Researcher: The target is a DUF3368 domain-containing protein from Clostridia: MKVIADTSMLIALSHLRQLDLVKKLWSKVFIPEMVYEEVLQGGSGGTGVQEVENAVKAGWLIVHKVQSNREVAFLTTVLGPGEAEVLVLGNELNANLLLIDEKKARRIAIQAGFEVLGVLGVINLAVSKNLIDRKEVPTIVDTLKNKGFRLGEGLVERFLKSLEIQ

The starting design is an 80-residue minibinder: SLVLELMRQMNDDQKLEFAVKLVLRRLRRNSGEETEERSVEAAIAIFTAIRQGKSRAELVEIILEEFKEEIEEEDEELAQ

Predicted complex (target, then binder):
């Protein structure tokens, strides 16, 4: 099973000090070169840079070059460049799962036949596998909100309810 | 159309590259909410076709159909 992550996923998990969740869940995860560059160039004051570099050096985040540049260029008319490379790399590697939060990218991925998880989906899966205590989830959600991740209040409440958390 | 006549001389790879560049140029000029939704729907159609293993020629046909308005705009500019 091949899993590919977008920039915002890496940054979000790094803020949570939980980047290694993707290793625990899937053993290794691929990222296109553009995603790696976006993290290095300026996630929020350098957040995630050291963690992502360490993960790449350790071999469980794998930076992979996209070959289909015409397809990337076309998708970049609609998506950010990192997201475009995630979709194209997903096709090139026959990936089943893409880790994406951005609305347009998720829609294109789902309609093209990928499974998709956002950051809350990753957290939910981690709880179900006992990698995170469900009592930590409200703090995790607060941390994401405080770091500027837009989580709709209704979405957050339904998510917390689904985990039987107040 | 003038665009189709230009493409007649190209092989399938050249046609795909030409169509993609034309569409990218036209879309940069035509921003807006309706254009954005239309572009997402076209991206779904094209990317789905790519995943289904459609040939370069089939991808070109999908692009020409999905971006008919942009092709017509280019034809109008070429005619002037």
């Amino acid at each position: 099973m091949k899993v590919i992550a977008d920039t915002s996923m890496l940054i979000a998990l790094s803020h949570l000090r939980q980047l290694d969740l993707v290793k625990k869940l899937w053993s290794k995860v691929f990222i296109p070169e553009m995603v790696y560059e976006e993290v290095l160039q300026g996630g929020s004051g350098g957040t995630g840079v050291q963690e992502v570099e360490n993960a790449v050096k350790a071999g469980w985040l794998i930076v992979h070059k996209v070959q289909s540049n015409r397809e990337v260029a076309f998708l970049t008319t609609v998506l950010g460049p990192g997201e475009a490379e995630v979709l194209v790399l997903g096709n090139e590697l026959n990936a089943n799962l893409l880790l994406i939060d951005e609305k347009k990218a998720r829609r294109i991925a789902i309609q093209a036949g990928f499974e998709v998880l956002g950051v809350l989906g990753v957290i939910n899966l981690a709880v179900s596998k006992n990698l995170i205590d469900r009592k930590e989830v409200p703090t995790i959600v607060d941390t994401l909100k405080n770091k500027g991740f837009r989580l709709g209040e209704g979405l957050v409440e339904r998510f917390l309810k689904s985990l039987e958390i107040q | 159309s003038l665009v189709l006549e230009l493409m007649r001389q190209m092989n399938d790879d050249q046609k795909l590259e030409f169509a993609v560049k034309l569409v990218l140029r036209r879309l940069r000029r035509n921003s807006g909410e309706e254009t954005e939704e239309r572009s997402v729907e076209a991206a779904i159609a094209i990317f789905t076709a790519i995943r289904q293993g459609k040939s370069r020629a089939e991808l070109v046909e999908i692009i020409l159909e999905e971006f008919k308005e942009e092709i017509e705009e280019e034809d109008e500019e070429l005619a002037q």

Where do they meet?

Modeller: The site is mostly helical. It includes the target's exposed Phe74, a hydrophobic patch around Leu75, Leu87, Ile108, Ala112 and Phe114, and the charged Arg70, Glu71, Lys104 and Arg107. Binder helices 2, 3 and 4 face it. Residues we name up to position 67 are the binder's, and higher ones are the target's. All structures and binding outcomes here are computed, with nothing measured. Each round is compared with the reference, the best design so far.

Researcher: Round one changes Leu24 to His in helix 2. The leucine touches the target's Ala73, Phe74 and Thr77.

Modeller: Computed binding is essentially unchanged, so the reference stays. Histidine keeps only Thr77, which suggests the other contacts add little here.

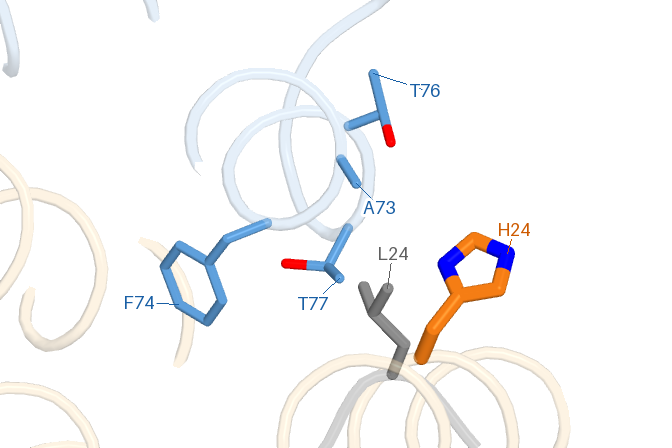
Leu24 to His near Ala73, Phe74, Thr76 and Thr77, with the old side chain gray, the new one orange and target residues blue. Dashes in these pictures mark polar contacts in a single prediction; the text goes by what most predictions agree on, which may be fewer bonds.

Researcher: What about Val23 to Lys, Glu41 to Tyr and Ile46 to Phe? Val23 grazes Phe74, Glu41 grazes Arg107, and Ile46 rests against Phe74.

Modeller: Together they are predicted to diminish binding. Lys23 reaches Phe74 and Thr77, and Phe46 adds Glu71, but the binder's Val40 and Phe47 lose hydrophobic contacts. The extra bulk may disturb the fit.

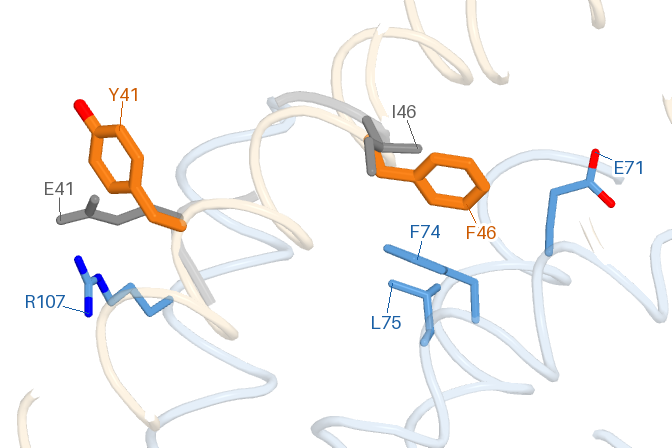
Ile46 to Phe and Glu41 to Tyr, with Glu71, Phe74, Leu75 and Arg107.

Researcher: And Ile46 to Val alone, at that same Phe74 contact?

Modeller: Computed binding holds level, and the reference stands. Valine still meets the ring, so the smaller branched side chain seems sufficient.

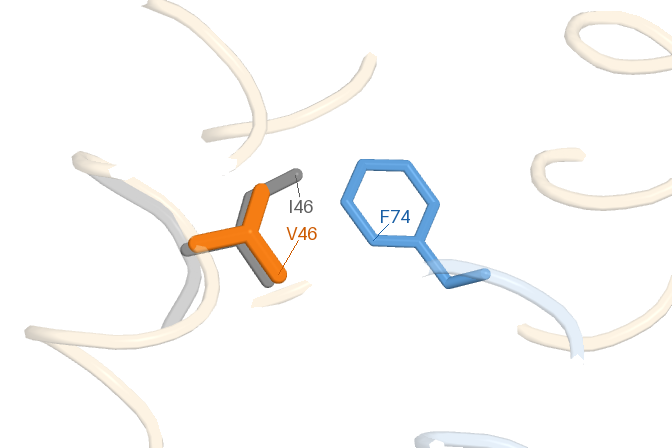
Ile46 to Val beside Phe74.

Researcher: Next is Ala42 to Gly in helix 3. The alanine has no consistent target contact.

Modeller: This is predicted to boost binding and becomes the reference. Gly42 only skims Phe74, but the binder's Asp13 gains Arg70 and Leu16 gains Glu71 and Phe74, while Leu24 slips off the target. Removing the methyl may let the helices settle differently.

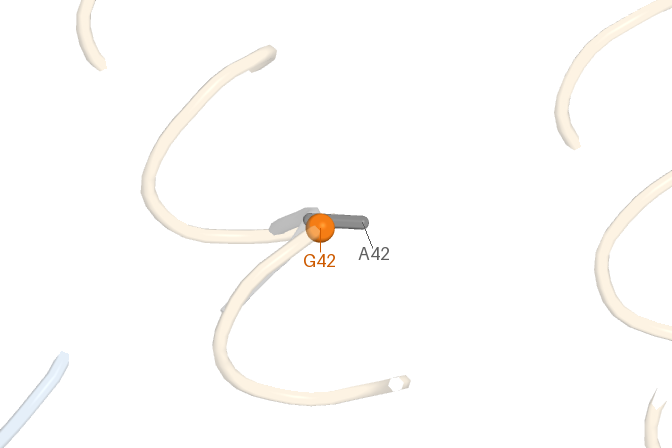
Ala42 to Gly, with no target residue near enough to draw.

Researcher: Arg51 to Glu? This helix 3 arginine lies against Asn91, Ala112 and Phe114, hydrogen bonding to Asn91 and the Ala112 backbone.

Modeller: Computed binding goes down sharply, and no reliable pose emerges. Glutamate is shorter and cannot donate a hydrogen bond to a backbone carbonyl, which probably costs the binder an anchor.

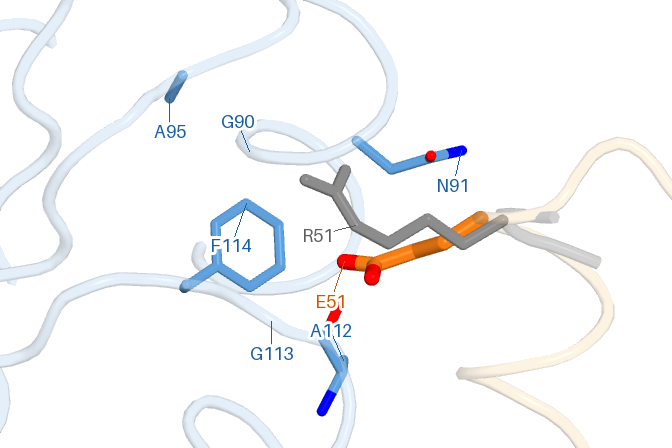
Arg51 to Glu near Asn91, Ala112, Gly113 and Phe114.

Researcher: Then Glu33 to Pro, at the start of helix 3, with no lasting hold on the target.

Modeller: Computed binding goes up, and this is the new reference. Proline makes no steady contact either, so the interface doesn't explain it. It often suits a helix's first turn and may steady this one.

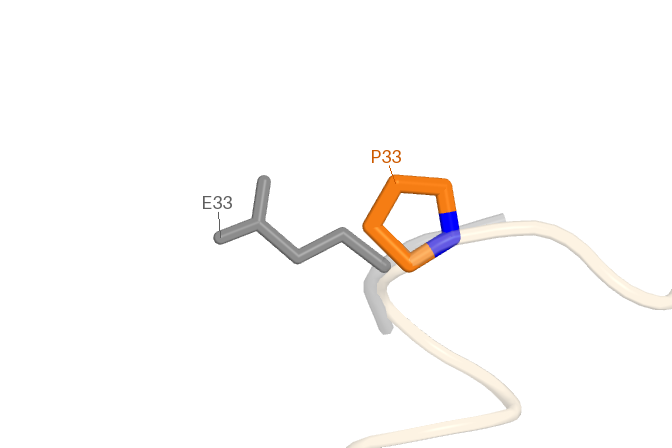
Glu33 to Pro, with no target residue close enough to show.

Researcher: Now Ile44 to Val, Phe47 to Ala and Arg51 to Lys. Ile44 touches Arg107, Ile108 and Gln111, Phe47 fills the hydrophobic patch, and Arg51 has its hydrogen bonds.

Modeller: The set is predicted to diminish binding greatly. Val44 loses Arg107, Ala47 hardly reaches the patch, and Lys51 lies on Gly113 and Phe114 without those bonds. Any of these losses could contribute.

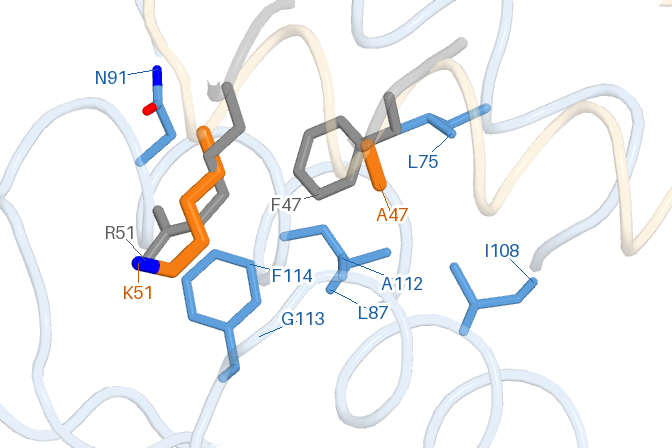
Arg51 to Lys and Phe47 to Ala, with Leu75, Leu87, Asn91, Ala112 and Phe114.

Researcher: What of Glu17 to Asp, Leu24 to His and Ile46 to Val? Glu17 forms a salt bridge with Arg70, Leu24 is now off the target, and Ile46 touches Phe74.

Modeller: Computed binding goes up, and all three enter the reference. Asp17 keeps the bridge, His24 reaches Thr77, and Val46 stays on Phe74. The binder's Ala43 also gains Val78 and Ile108. The helices may sit better, though this round cannot credit any one mutation.

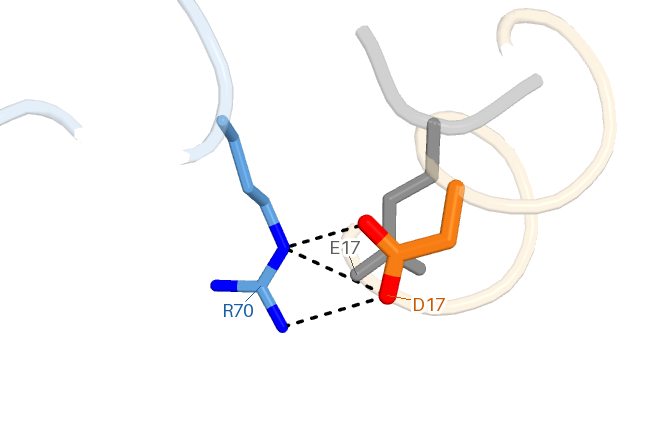
Glu17 to Asp beside Arg70.

Researcher: Ile63 to Val? That helix 4 isoleucine also touches Phe74.

Modeller: It is predicted to diminish binding. Valine loses the contact, apparently because this position needs more reach than position 46.

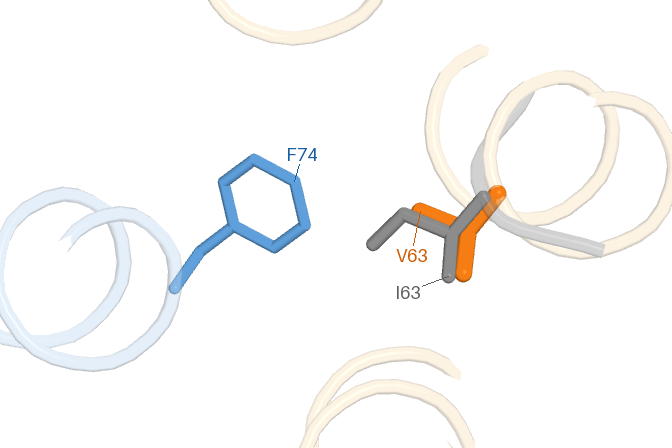
Ile63 to Val near Phe74.

Researcher: Consider Val20 to Phe, Glu41 to Asp and Arg51 to Tyr. Val20 touches Ala73 and Phe74, Glu41 now pairs with Arg107, and Arg51 bonds to Asn91 and Ala112.

Modeller: Computed binding goes down steeply. Phe20 trades Ala73 for Arg70, and Asp41 keeps its salt bridge. Tyr51 covers Asn91, Ala112 and Phe114 without hydrogen bonding, a plausible cause that isn't isolated here.

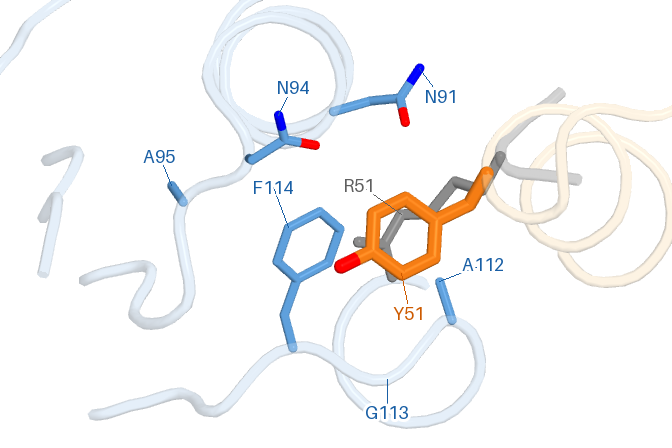
Arg51 to Tyr near Asn91, Ala112, Gly113 and Phe114.

Researcher: How about Ile50 to Lys, in helix 3, where isoleucine leans on Glu71?

Modeller: That is predicted to diminish binding severely. Lysine touches Glu71 but forms no salt bridge, and Ala43 loses Ile108. The position probably needs hydrophobic packing, despite the nearby acid.

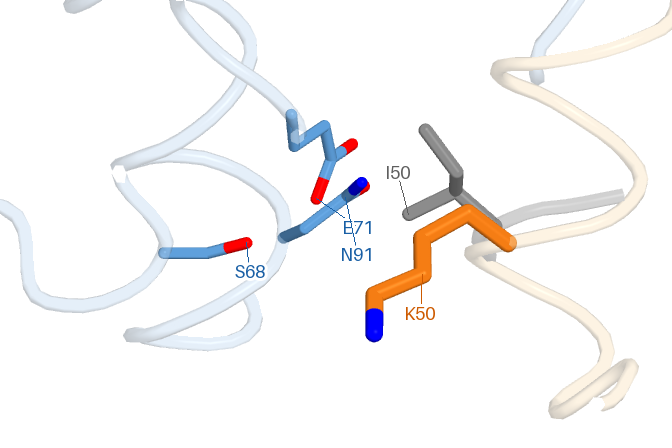
Ile50 to Lys with Ser68, Glu71 and Asn91.

Researcher: And Asp13 to Gln? This helix 2 aspartate has a salt bridge to Arg70.

Modeller: Computed binding goes down. Neutral glutamine still touches Arg70 but cannot form the bridge, so the charge likely matters.

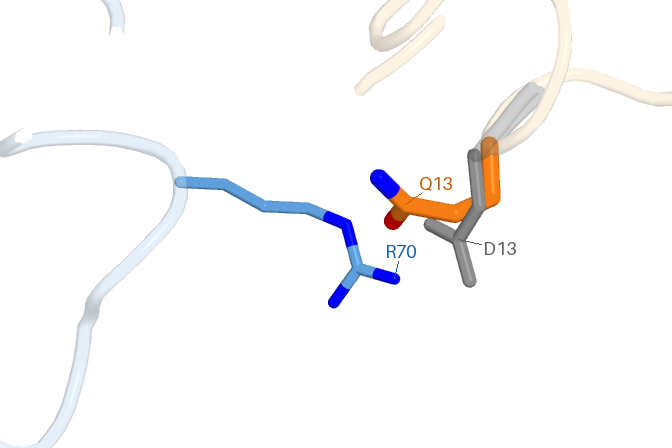
Asp13 to Gln beside Arg70.

Researcher: Next come Asp13 to Glu, Ser39 to Asp and Phe47 to Met. Asp13 pairs with Arg70, Ser39 brushes Val78, and Phe47 occupies the patch.

Modeller: Computed binding goes down a long way. Glu13 keeps the bridge, but Met47 loses Leu75 and Asn91, and Arg51 loses its bond to Asn91. Methionine may fill the patch poorly, or Asp39's charge may be unwelcome beside Val78.

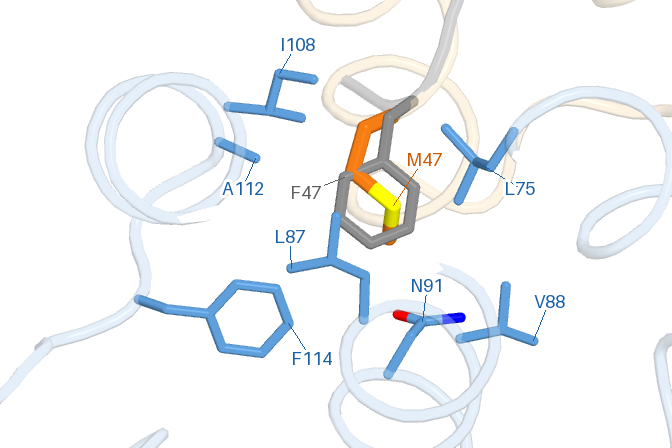
Phe47 to Met among Leu75, Leu87, Asn91, Ile108, Ala112 and Phe114.

Researcher: What about Glu41 to Tyr, Ile44 to Tyr and Arg51 to Asn? The originals hold Arg107, the stretch from Arg107 to Gln111, and Asn91, Ala112 and Phe114, respectively.

Modeller: They are predicted to diminish binding heavily, leaving no dependable pose. Lost charges, added bulk and a shorter residue 51 are all possible reasons.

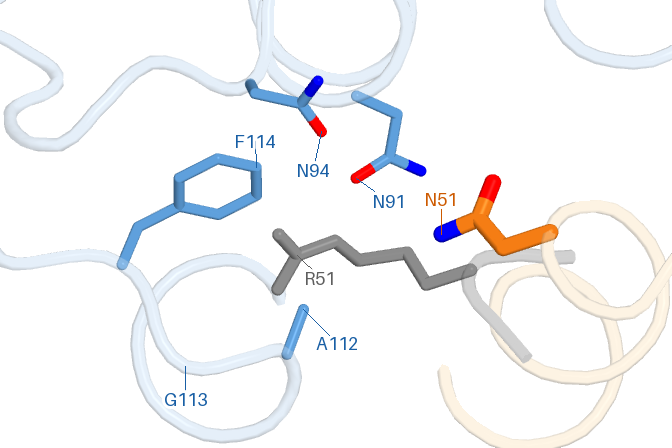
Arg51 to Asn near Asn91, Ala112, Gly113 and Phe114.

Researcher: Suppose we revert His24 to Leu. The histidine touches Thr77.

Modeller: Computed binding goes down sharply. Leucine also touches Thr77, but Asp13 and Asp17 lose packing against Arg70, and Val20 loses Ala73. Histidine may help position helix 2. Since the two were interchangeable in round one, its value seems to depend on the surrounding design.

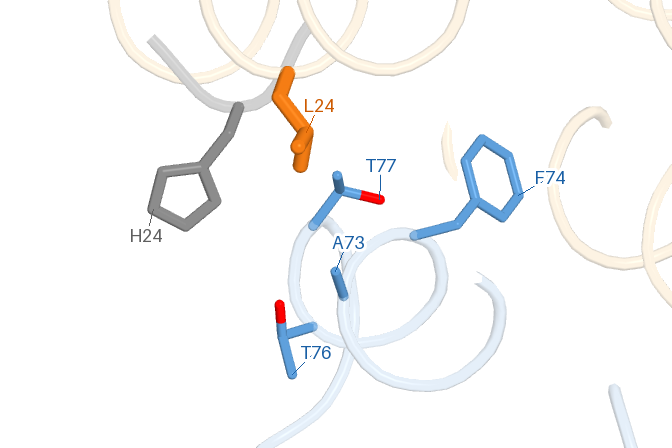
His24 to Leu near Ala73, Phe74, Thr76 and Thr77.

Researcher: Then Val20 to Ile and Ser39 to Ala. Val20 sits on Ala73 and Phe74, and Ser39 just reaches Val78.

Modeller: The pair is predicted to boost binding and joins the reference. Ile20 adds Arg70, while Ala39 still only brushes Val78. The binder's Val23 gains Thr77, and His24 now hydrogen bonds to Thr76 and the Ala73 backbone. Helix 2 seems better seated, though either mutation could be responsible.

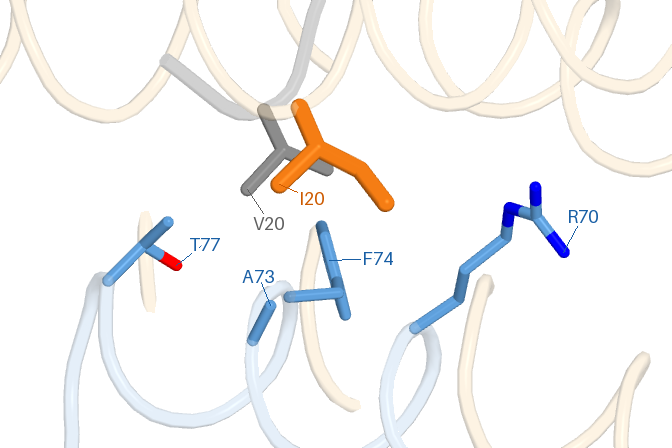
Val20 to Ile with Arg70, Ala73, Phe74 and Thr77.

Researcher: And His24 to Val with Gly32 to Ser? His24 has those hydrogen bonds, and Gly32 is in a loop with no steady target contact.

Modeller: Computed binding goes down. Val24 keeps Thr77 but loses the bonds, and Ser32 stays off the target. The missing bonds are a likely cause, although serine could also strain the loop.

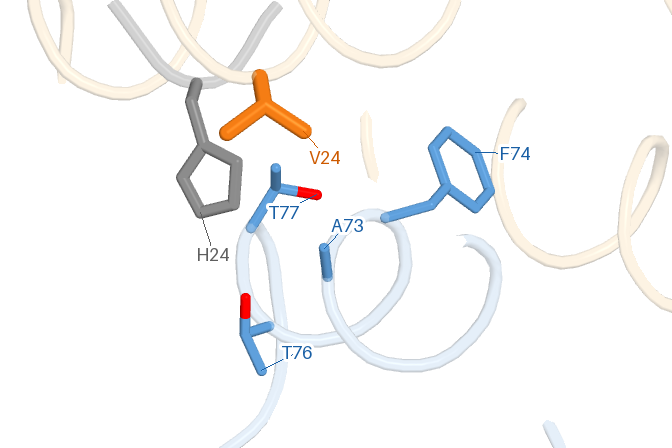
His24 to Val near Ala73, Phe74, Thr76 and Thr77.

Researcher: What about Phe47 to Arg, Arg51 to Ser and Ile63 to Trp? Phe47 fills the patch, Arg51 bonds at its edge, and Ile63 touches Phe74.

Modeller: They are predicted to diminish binding drastically, with no trustworthy pose. A charge in the patch, lost hydrogen bonds and crowding at Phe74 could each contribute.

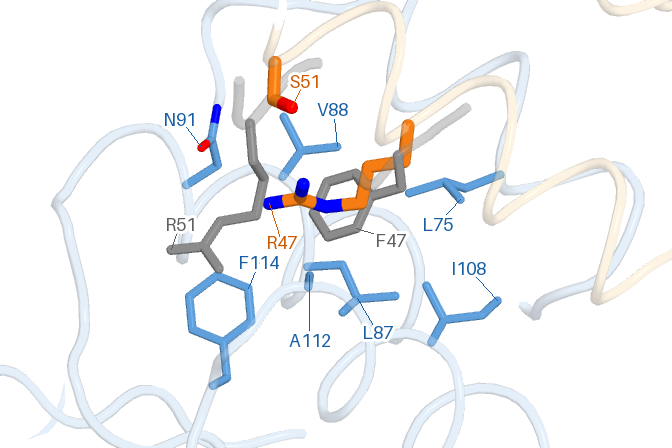
Phe47 to Arg and Arg51 to Ser, with Leu75, Leu87, Asn91, Ile108, Ala112 and Phe114.

Researcher: Which design comes out best?

Modeller: The reference from round sixteen, with a confidently modelled interface and far better predicted binding than the start. It carries Asp17, Ile20, His24, Pro33, Ala39, Gly42 and Val46: SLVLELMRQMNDDQKLDFAIKLVHRRLRRNSGPETEERAVEGAIAVFTAIRQGKSRAELVEIILEEFKEEIEEEDEELAQ

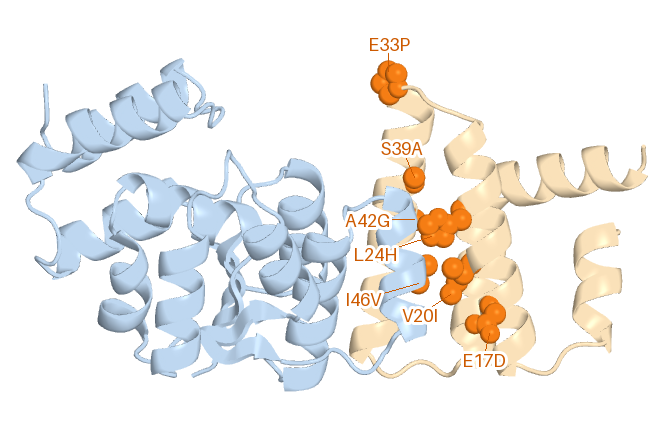
The final complex, with the target pale blue, the binder pale orange and side chains differing from the start as orange spheres.

Researcher: So what does this target want from a binder?

Modeller: The predictions favor Phe47 in the hydrophobic patch, with Arg51 hydrogen bonding to Asn91 and the Ala112 backbone. Every design replacing either has far lower computed binding, although Phe47 is never changed alone. They favor aliphatic side chains around Phe74, namely Ile20, Ile63 and Val or Ile at 46, and a hydrophobic Ile50 against Glu71.

The favored design also sets the acids Asp13 and Asp17 by Arg70, Glu36 by Lys104, and Glu37 and Glu41 by Arg107. His24 supplies hydrogen bonds beside Thr76, while Gly42 and Pro33 seem to help indirectly. The predictions argue against reversing the charge at 51, adding one at 50, neutralizing 13, shortening 63, or restoring Leu24 in the refined interface.